User: The target is a bacterial Ig-like domain-containing protein from Pseudomonas.

Target sequence: MSVDKNAVPAITSVKDDQGSEIPNGGATTATSVQLNGLAGAGENVQILDGVVVRGQVVATAAGHWALSLTGLTRAPHSITARGEAGFSPARTFTVIAGK

Starting nanobody, numbered sequentially along the chain: EVQLVESGGGLVQAGGSLRLSCAASGFTVGSKLMDWYRQAPGKQRVVVAGIFPESLLFYSNSVKGRFTISRDNAKNTVYLQMNSLKPEDTAVYYCAALAITPSGEPAHYWGQGTQVTVSS

Modelled complex:
Amino acid sequence: MSVDKNAVPAITSVKDDQGSEIPNGGATTATSVQLNGLAGAGENVQILDGVVVRGQVVATAAGHWALSLTGLTRAPHSITARGEAGFSPARTFTVIAGK
Amino acid sequence: EVQLVESGGGLVQAGGSLRLSCAASGFTVGSKLMDWYRQAPGKQRVVVAGIFPESLLFYSNSVKGRFTISRDNAKNTVYLQMNSLKPEDTAVYYCAALAITPSGEPAHYWGQGTQVTVSS
Repeated sequence: MSVDKNAVPAITSVKDDQGSEIPNGGATTATSVQLNGLAGAGENVQILDGVVVRGQVVATAAGHWALSLTGLTRAPHSITARGEAGFSPARTFTVIAGK
Repeated sequence: EVQLVESGGGLVQAGGSLRLSCAASGFTVGSKLMDWYRQAPGKQRVVVAGIFPESLLFYSNSVKGRFTISRDNAKNTVYLQMNSLKPEDTAVYYCAALAITPSGEPAHYWGQGTQVTVSS
């Protein structure tokens, strides 16, 4: 299901380095995550962690986008996707120390 | 107190140019994502251009190649140079600065807007 360019993008999944979903507000020991989402077909999408840009991607003709984030610090993170209509809801998680 | 004051709007014929200014106070423009949004009558407000503290630039596809965002840190001002204007560019243009709420959601400080009208 694609998203109209008049709607904000969506972040549909955040997966750790083993492919497991990190729920909103959850915790992970991973310092890399895979983001997946939706936007308008061909839309430029900026991915932010707080106010810091982490990447810019173009959604496919089907309205899908993906980005890998690496080098995440052990801290809370608040990820948003920004399209022409504005920001997605934030997707939050905390990177904690590994065992 | 954060304030953003836009200026430079007006009436212009298609094919013409305008330069919008956004004077900021209460923060330095180099420290925040600064955007230009526009809102045409009956439409939602949409981002047209942005400049990040890292100097990364964003342009919507509808203005790419025609509009240029820039920043003058000494004057604490962000500009939007709009060339090759089309009637479709008619809108109220808003300067915005990005902040993050305590819950982690993005929020903007907004100016009051400046009207741009492009006649055919």

Model: All structures and outcomes discussed here are computed predictions, plausible but not verified by measurement.

User: The binder's Leu56, in CDR2, rests against target Val53. With L56Y, would the binder hold the target more firmly?

Model: Yes, it is predicted to, and this variant becomes the incumbent. Tyr56 keeps the contact and hydrogen-bonds to target Gln56. Binder Glu54 gains a hydrogen bond to the target's Val53 backbone, while binder Ile100 leaves target Val51. The ring probably covers this strand better than leucine.

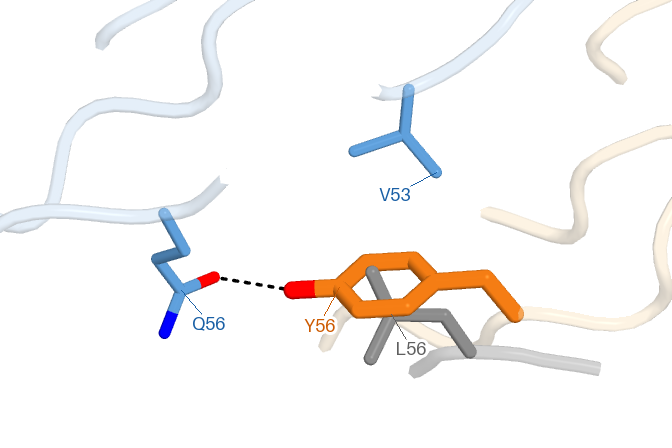
L56Y, with the old side chain gray, the new one orange, and target Val53 and Gln56 blue. Here and below, any dashes link polar atoms that lie close in one sampled model; the discussion ignores those that don't recur across predictions.

User: Binder Asp35 forms a salt bridge with target Arg82, and binder Glu105 touches target Ala90 and hydrogen-bonds to its backbone. Would a variant with D35S and E105D be preferred over the incumbent?

Model: No, the incumbent is predicted to bind far better, and the variant cannot be placed reliably. Serine removes a charge and aspartate shortens the reach, so either edit could be responsible.

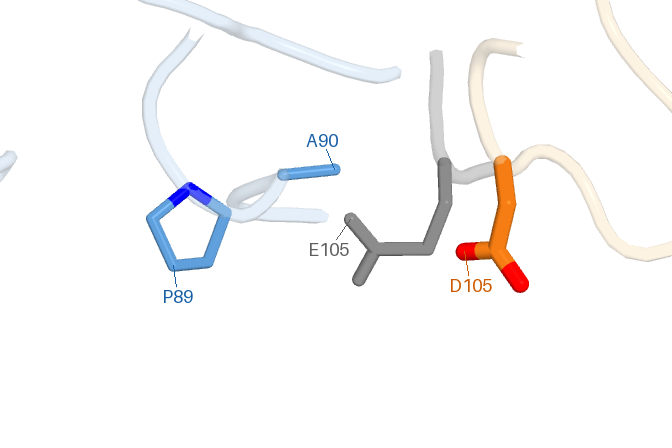
E105D laid onto the earlier design's pose, beside target Pro89 and Ala90.

User: Binder Leu33 grazes target Leu48, Val51, Arg82 and Phe87, while binder Tyr56 meets target Val53 and Gln56. Following L33F and Y56W, how does binding compare?

Model: It is predicted to be far worse, with no dependable binding arrangement. The larger rings may crowd the interface, though their effects cannot be separated.

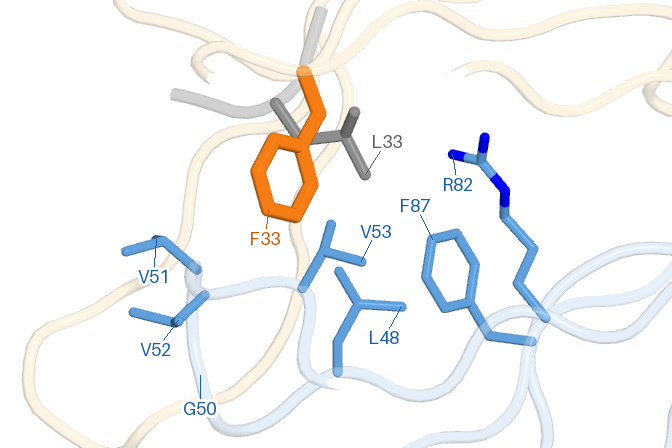
L33F among target residues including Leu48, Val51, Arg82 and Phe87.

User: Ala99, in the binder's CDR3, has no lasting contact with the target. Does A99Y reduce affinity?

Model: No, predicted affinity seems steady, and the incumbent stays. Tyr99 finds no regular partner either, which probably explains why its bulk is tolerated.

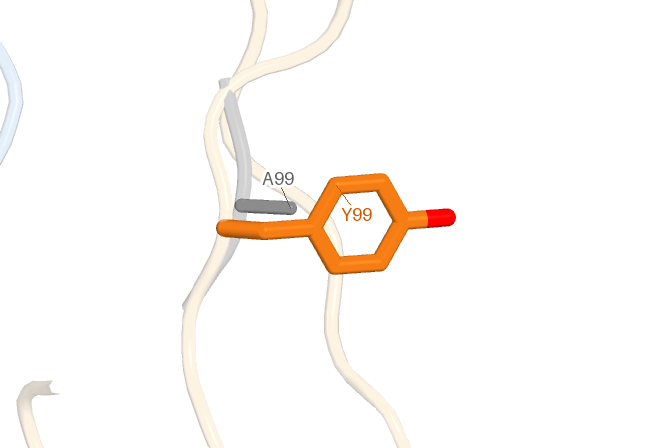
A99Y, with no target residue close enough to draw.

User: Binder Phe52 lies against target Leu48 and Val53. True or false: F52P would boost affinity.

Model: True, predicted affinity goes up, and the edit is carried forward. Pro52 touches only target Val53, and binder Glu54 loses its hydrogen bond. However, binder Tyr56 reaches target Gly55, binder Phe58 meets target Asn44, and the binder's Leu57 backbone hydrogen-bonds to target Gln56. The gain may come from reseating CDR2 as a whole.

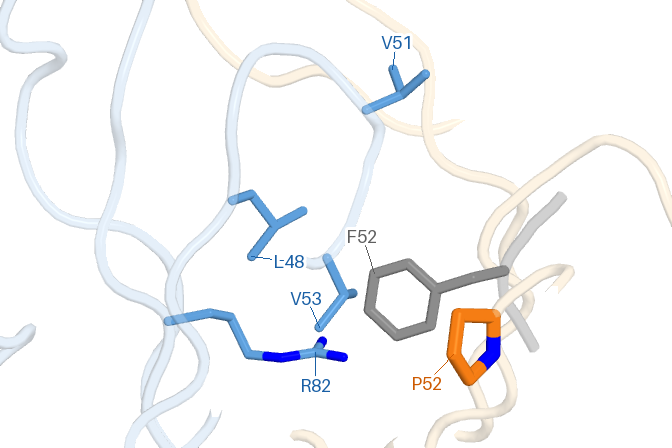
F52P beside target Leu48, Val51, Val53 and Arg82.

User: Binder Leu57 now has that backbone bond to target Gln56. Would L57G give a firmer hold?

Model: No, the modelled hold is far weaker, and the binder's placement becomes uncertain. Glycine could make the same backbone bond, so the cost may lie in losing a side chain that steadies the loop.

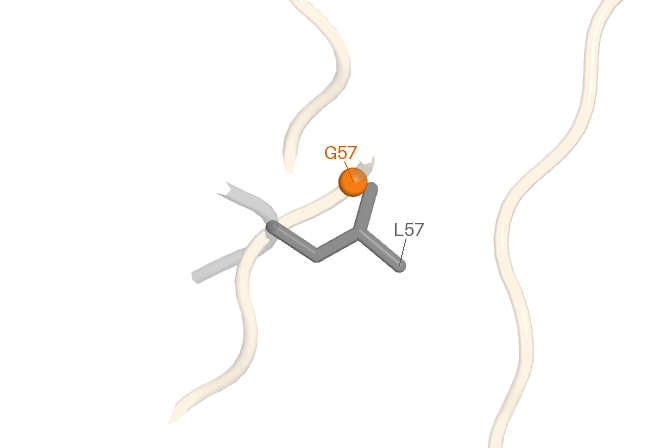
L57G, with no target residue within drawing distance.

User: Lys32, in the binder's CDR1, makes no consistent target contact. Would the K32R variant be preferred?

Model: Yes, it is predicted to bind better and becomes the incumbent. Arg32 lies against target Val51. Binder Leu33 gains a backbone-to-backbone hydrogen bond with that valine and contact with target Leu48, and binder Pro53 meets target Val52. Binder Val46, Val47 and Leu57 lose their links to target Glu84, Arg82 and Gln56, respectively. Arginine's broad tip may help seat CDR1 against the target loop.

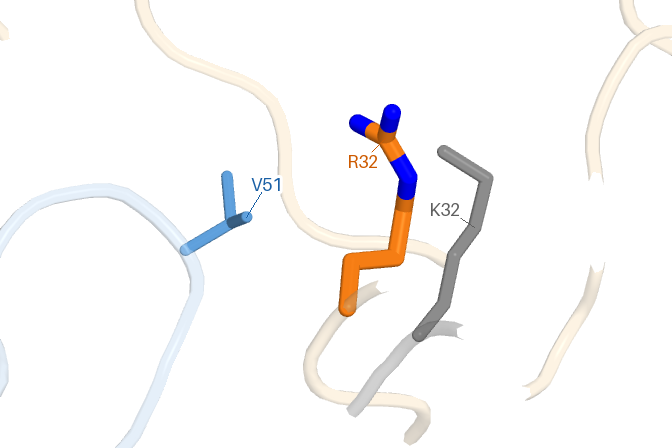
K32R beside target Val51.

User: Binder Ser31 only brushes target Val51 and Val52. After S31W, how does the binder compare with the incumbent?

Model: It is predicted to bind far worse. Trp31 finds no stable contact, and binder Arg32 and Leu33 lose the contacts they just gained. New ones elsewhere, including a hydrogen bond from the binder's Tyr59 backbone to target Asn44, do not compensate. The bulky ring probably unseats CDR1.

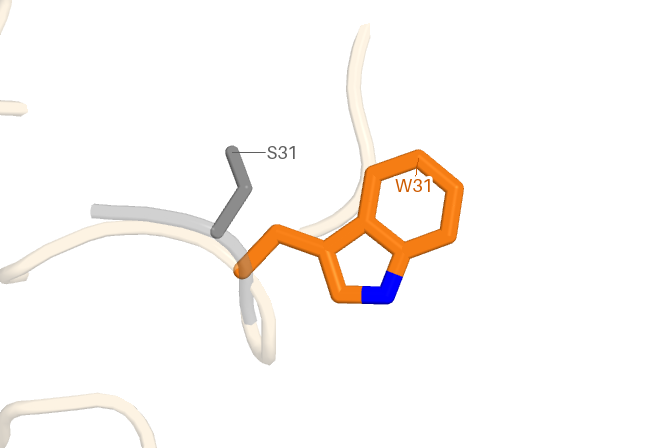
S31W, with no target residue near enough to show.

User: Binder Asp35 still pairs with target Arg82. Does D35W reduce affinity?

Model: Yes, predicted affinity falls sharply, and no trustworthy complex emerges. Tryptophan removes the negative charge facing the arginine and adds considerable bulk, and both probably hurt.

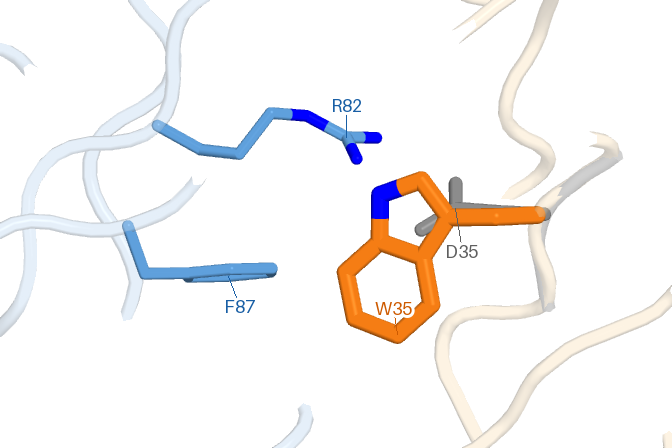
D35W laid onto the earlier design's pose, near target Arg82 and Phe87.

User: Binder Phe58 contacts target Gln46, Arg82 and Glu84, and binder Leu98 contacts target Val51 and Phe87. True or false: F58L with L98F would boost affinity.

Model: False; computed affinity drops steeply, and the variant has no clear position on the target. Leucine may underfill one site, or phenylalanine may overfill the other.

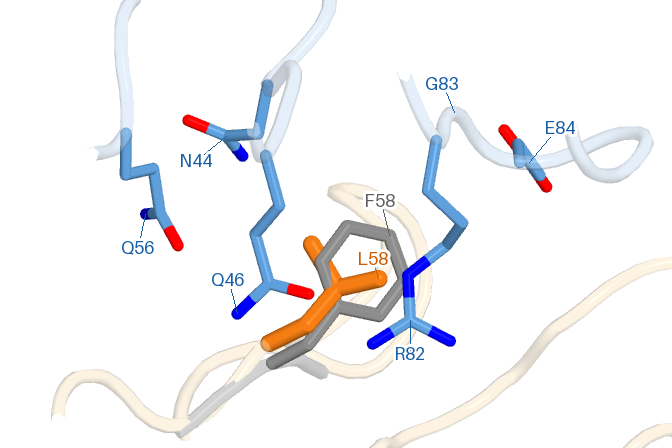
F58L among target residues including Gln46, Arg82 and Glu84.

User: Binder Leu57 skims target Gln46 and Gln56, while binder Ile100 sits against target Gly50 and Val51. Would L57N with I100Y tighten the hold?

Model: No, the predicted hold is much looser. Asn57 skims the same glutamines, and Tyr100 touches target Gly50 and hydrogen-bonds to its backbone but misses target Val51. Despite new framework hydrogen bonds, binder Arg32 and Leu33 also lose Val51, and binder Pro53 loses target Val52. Slipping off these valines may be the cost, and either edit could cause it.

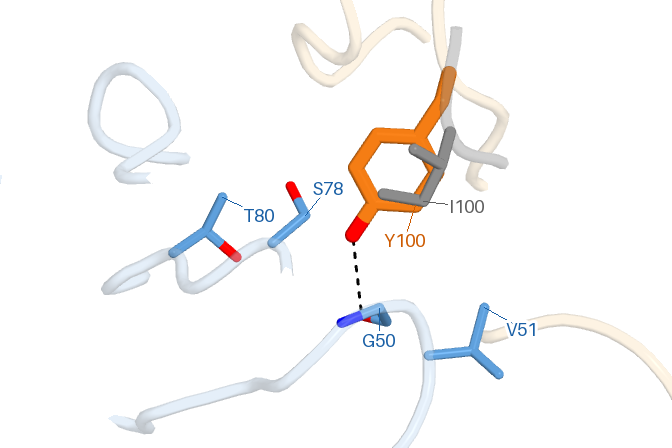
I100Y with target Gly50, Val51, Ser78 and Thr80.

User: Binder Pro52 touches target Val53, and binder Pro53 touches target Val52. Would a variant with P52F and P53V be preferred?

Model: Yes, it is predicted to bind far better, and both edits enter the incumbent. Phe52 covers both target valines, while the binder's own Val53 has no steady contact. Binder Tyr56 trades a backbone hydrogen bond with target Gln46 for a bond to the target's Arg54 backbone. Binder Leu57 regains target Gln56, and binder Phe58 adds target Gly83.

Proline beat phenylalanine at position 52 earlier, so context seems to matter. Replacing the neighbouring proline may let the ring settle differently, but Arg32 has also arrived since, and neither edit is isolated here.

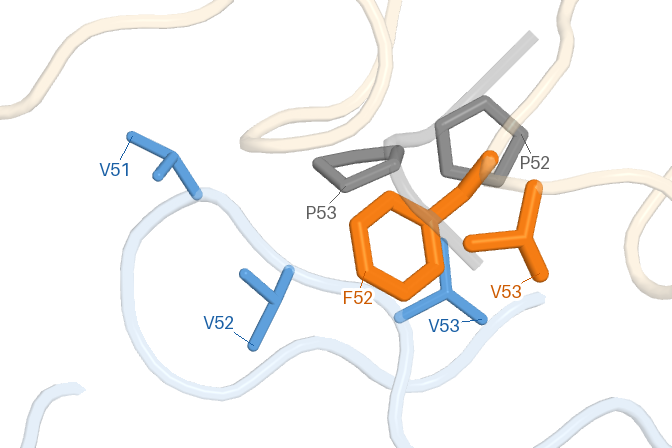
P52F and P53V beside target Val51, Val52 and Val53.

User: Besides that bond to target Arg54, binder Tyr56 spans target Val53, Gly55 and Gln56. How does binding compare after Y56N?

Model: It is predicted to be worse. Asn56 keeps target Val53, and its backbone hydrogen-bonds to target Gln46, but the other contacts go. The small amide probably covers too little of the strand.

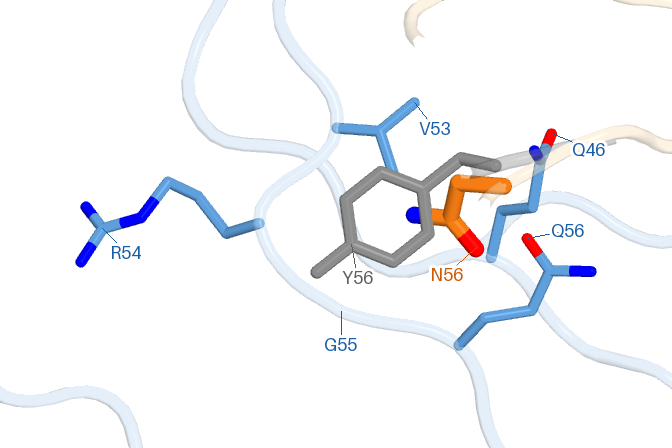
Y56N with target Gln46 and Val53 through Gln56.

User: Binder Tyr56 lies along that strand, and binder Phe58 meets target Gln46, Arg82, Gly83 and Glu84. Do Y56F and F58V together reduce affinity?

Model: Yes, predicted affinity decreases greatly. Phe56 keeps target Val53 and Gly55, and Val58 reaches only target Gln46. Binder Val47 and Ser60 lose target Glu84, and binder Leu33 loses target Phe87. The missing ring at 58 is a plausible cause, though this pair alone cannot establish that.

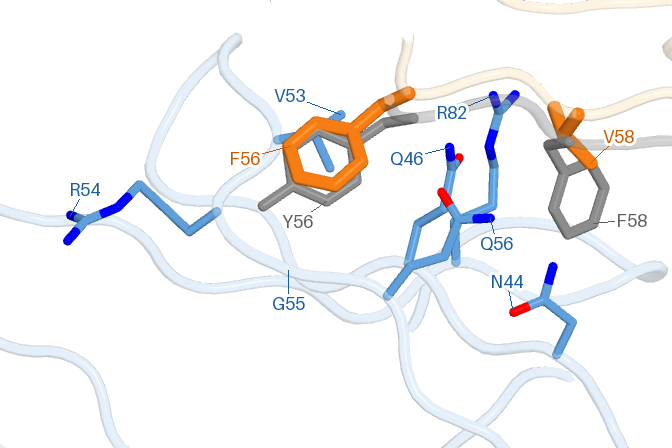
Y56F and F58V among target residues including Gln46, Val53, Gly55 and Arg82.

User: Binder Leu33 nestles against target Leu48 and Phe87 and pairs its backbone with target Val51. True or false: L33H would boost affinity.

Model: False; expected affinity goes far down, with no convincing fit to the target. A polar, rigid histidine probably suits this greasy patch poorly.

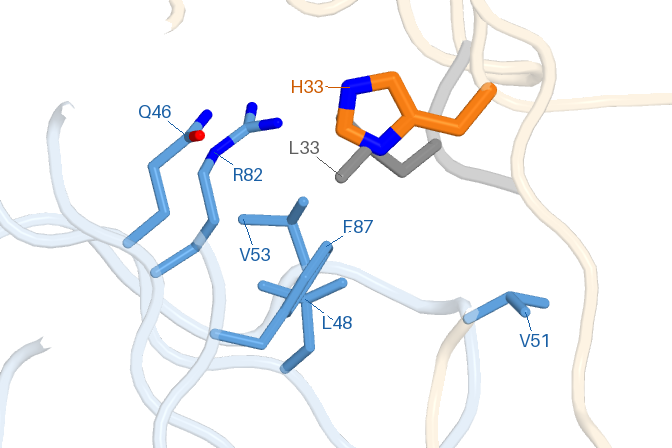
L33H among target residues including Leu48, Val51 and Phe87.

User: Binder Asp35 bridges to target Arg82, and binder His108 lightly touches target Phe87. Would D35K with H108Y make the binder hold more firmly?

Model: No, far less firmly in the prediction, and the complex is poorly defined. Lysine would face a like-charged arginine. That explanation fits the other losses involving Asp35, although H108Y may contribute.

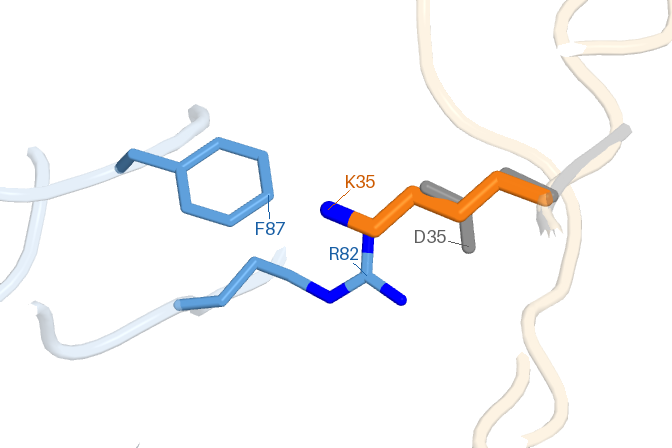
D35K laid onto the earlier design's pose, near target Arg82 and Phe87.

User: Binder Tyr56 still covers target Val53, Gly55 and Gln56 and bonds to the target's Arg54 backbone. Would Y56F alone be preferred?

Model: No; neither is predicted to bind better, so Tyr56 stays. Phe56 covers the same residues without the hydrogen bond, suggesting that the ring matters more than the hydroxyl. This also points to F58V as the main liability in the earlier pair.

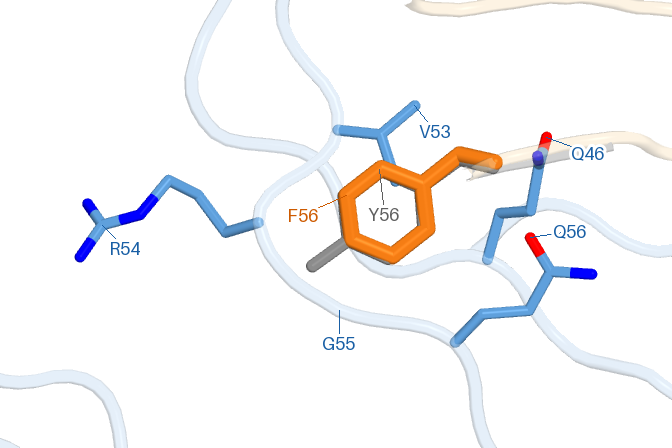
Y56F with target Gln46 and Val53 through Gln56.

User: Binder Phe52 rests on target Val52 and Val53. Does F52D reduce affinity?

Model: Yes, modelled affinity decreases greatly. Asp52 touches both valines and even hydrogen-bonds to the target's Val53 backbone. Yet binder Arg32 and Leu33 lose target Val51, and Leu33 also loses target Phe87, while the framework gains contacts with target Asn6 and Glu84. Burying a charge against valines probably costs more than the new bond repays.

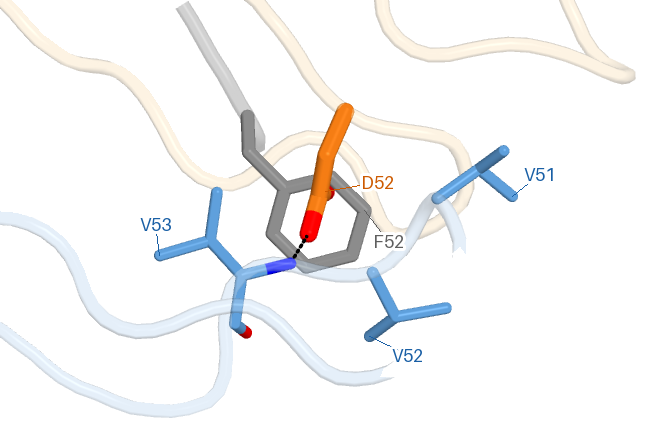
F52D beside target Val51, Val52 and Val53.

User: Which design comes out best overall?

Model: The incumbent carrying K32R, P53V and L56Y, with position 52 back to phenylalanine. It is predicted to bind far better than the start, with a confidently modelled interface.

Its sequence is: EVQLVESGGGLVQAGGSLRLSCAASGFTVGSRLMDWYRQAPGKQRVVVAGIFVESYLFYSNSVKGRFTISRDNAKNTVYLQMNSLKPEDTAVYYCAALAITPSGEPAHYWGQGTQVTVSS

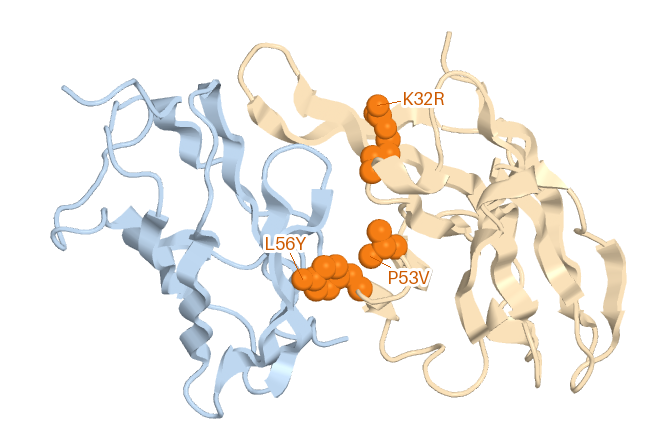
The whole final complex, with the target pale blue, the binder pale orange, and side chains that differ from the start as orange spheres.

User: What does this target want from a binder?

Model: The predictions favor covering the target's hydrophobic Leu48, Val51, Val52, Val53 and Phe87 while giving its Arg82 an acidic partner. In the binder's CDR1, that means aspartate at 35, leucine at 33 and arginine at 32, with a small residue at 31.

In CDR2, they favor tyrosine or phenylalanine at 56, leucine at 57, phenylalanine at 58, and phenylalanine at 52 when valine follows it. In CDR3, Leu98, Ile100 and Pro106 extend the nonpolar cover, and Gly104 and Glu105 hydrogen-bond to target Ser78 and Ala90, though no variant isolates their contributions.

The predictions argue against replacing binder Asp35, adding bulk at 31, putting histidine at 33, aspartate at 52 or glycine at 57, and swapping the rings at 56 or 58 for small side chains. They also disfavor gaining hydrogen bonds elsewhere at the expense of the grip on target Val51.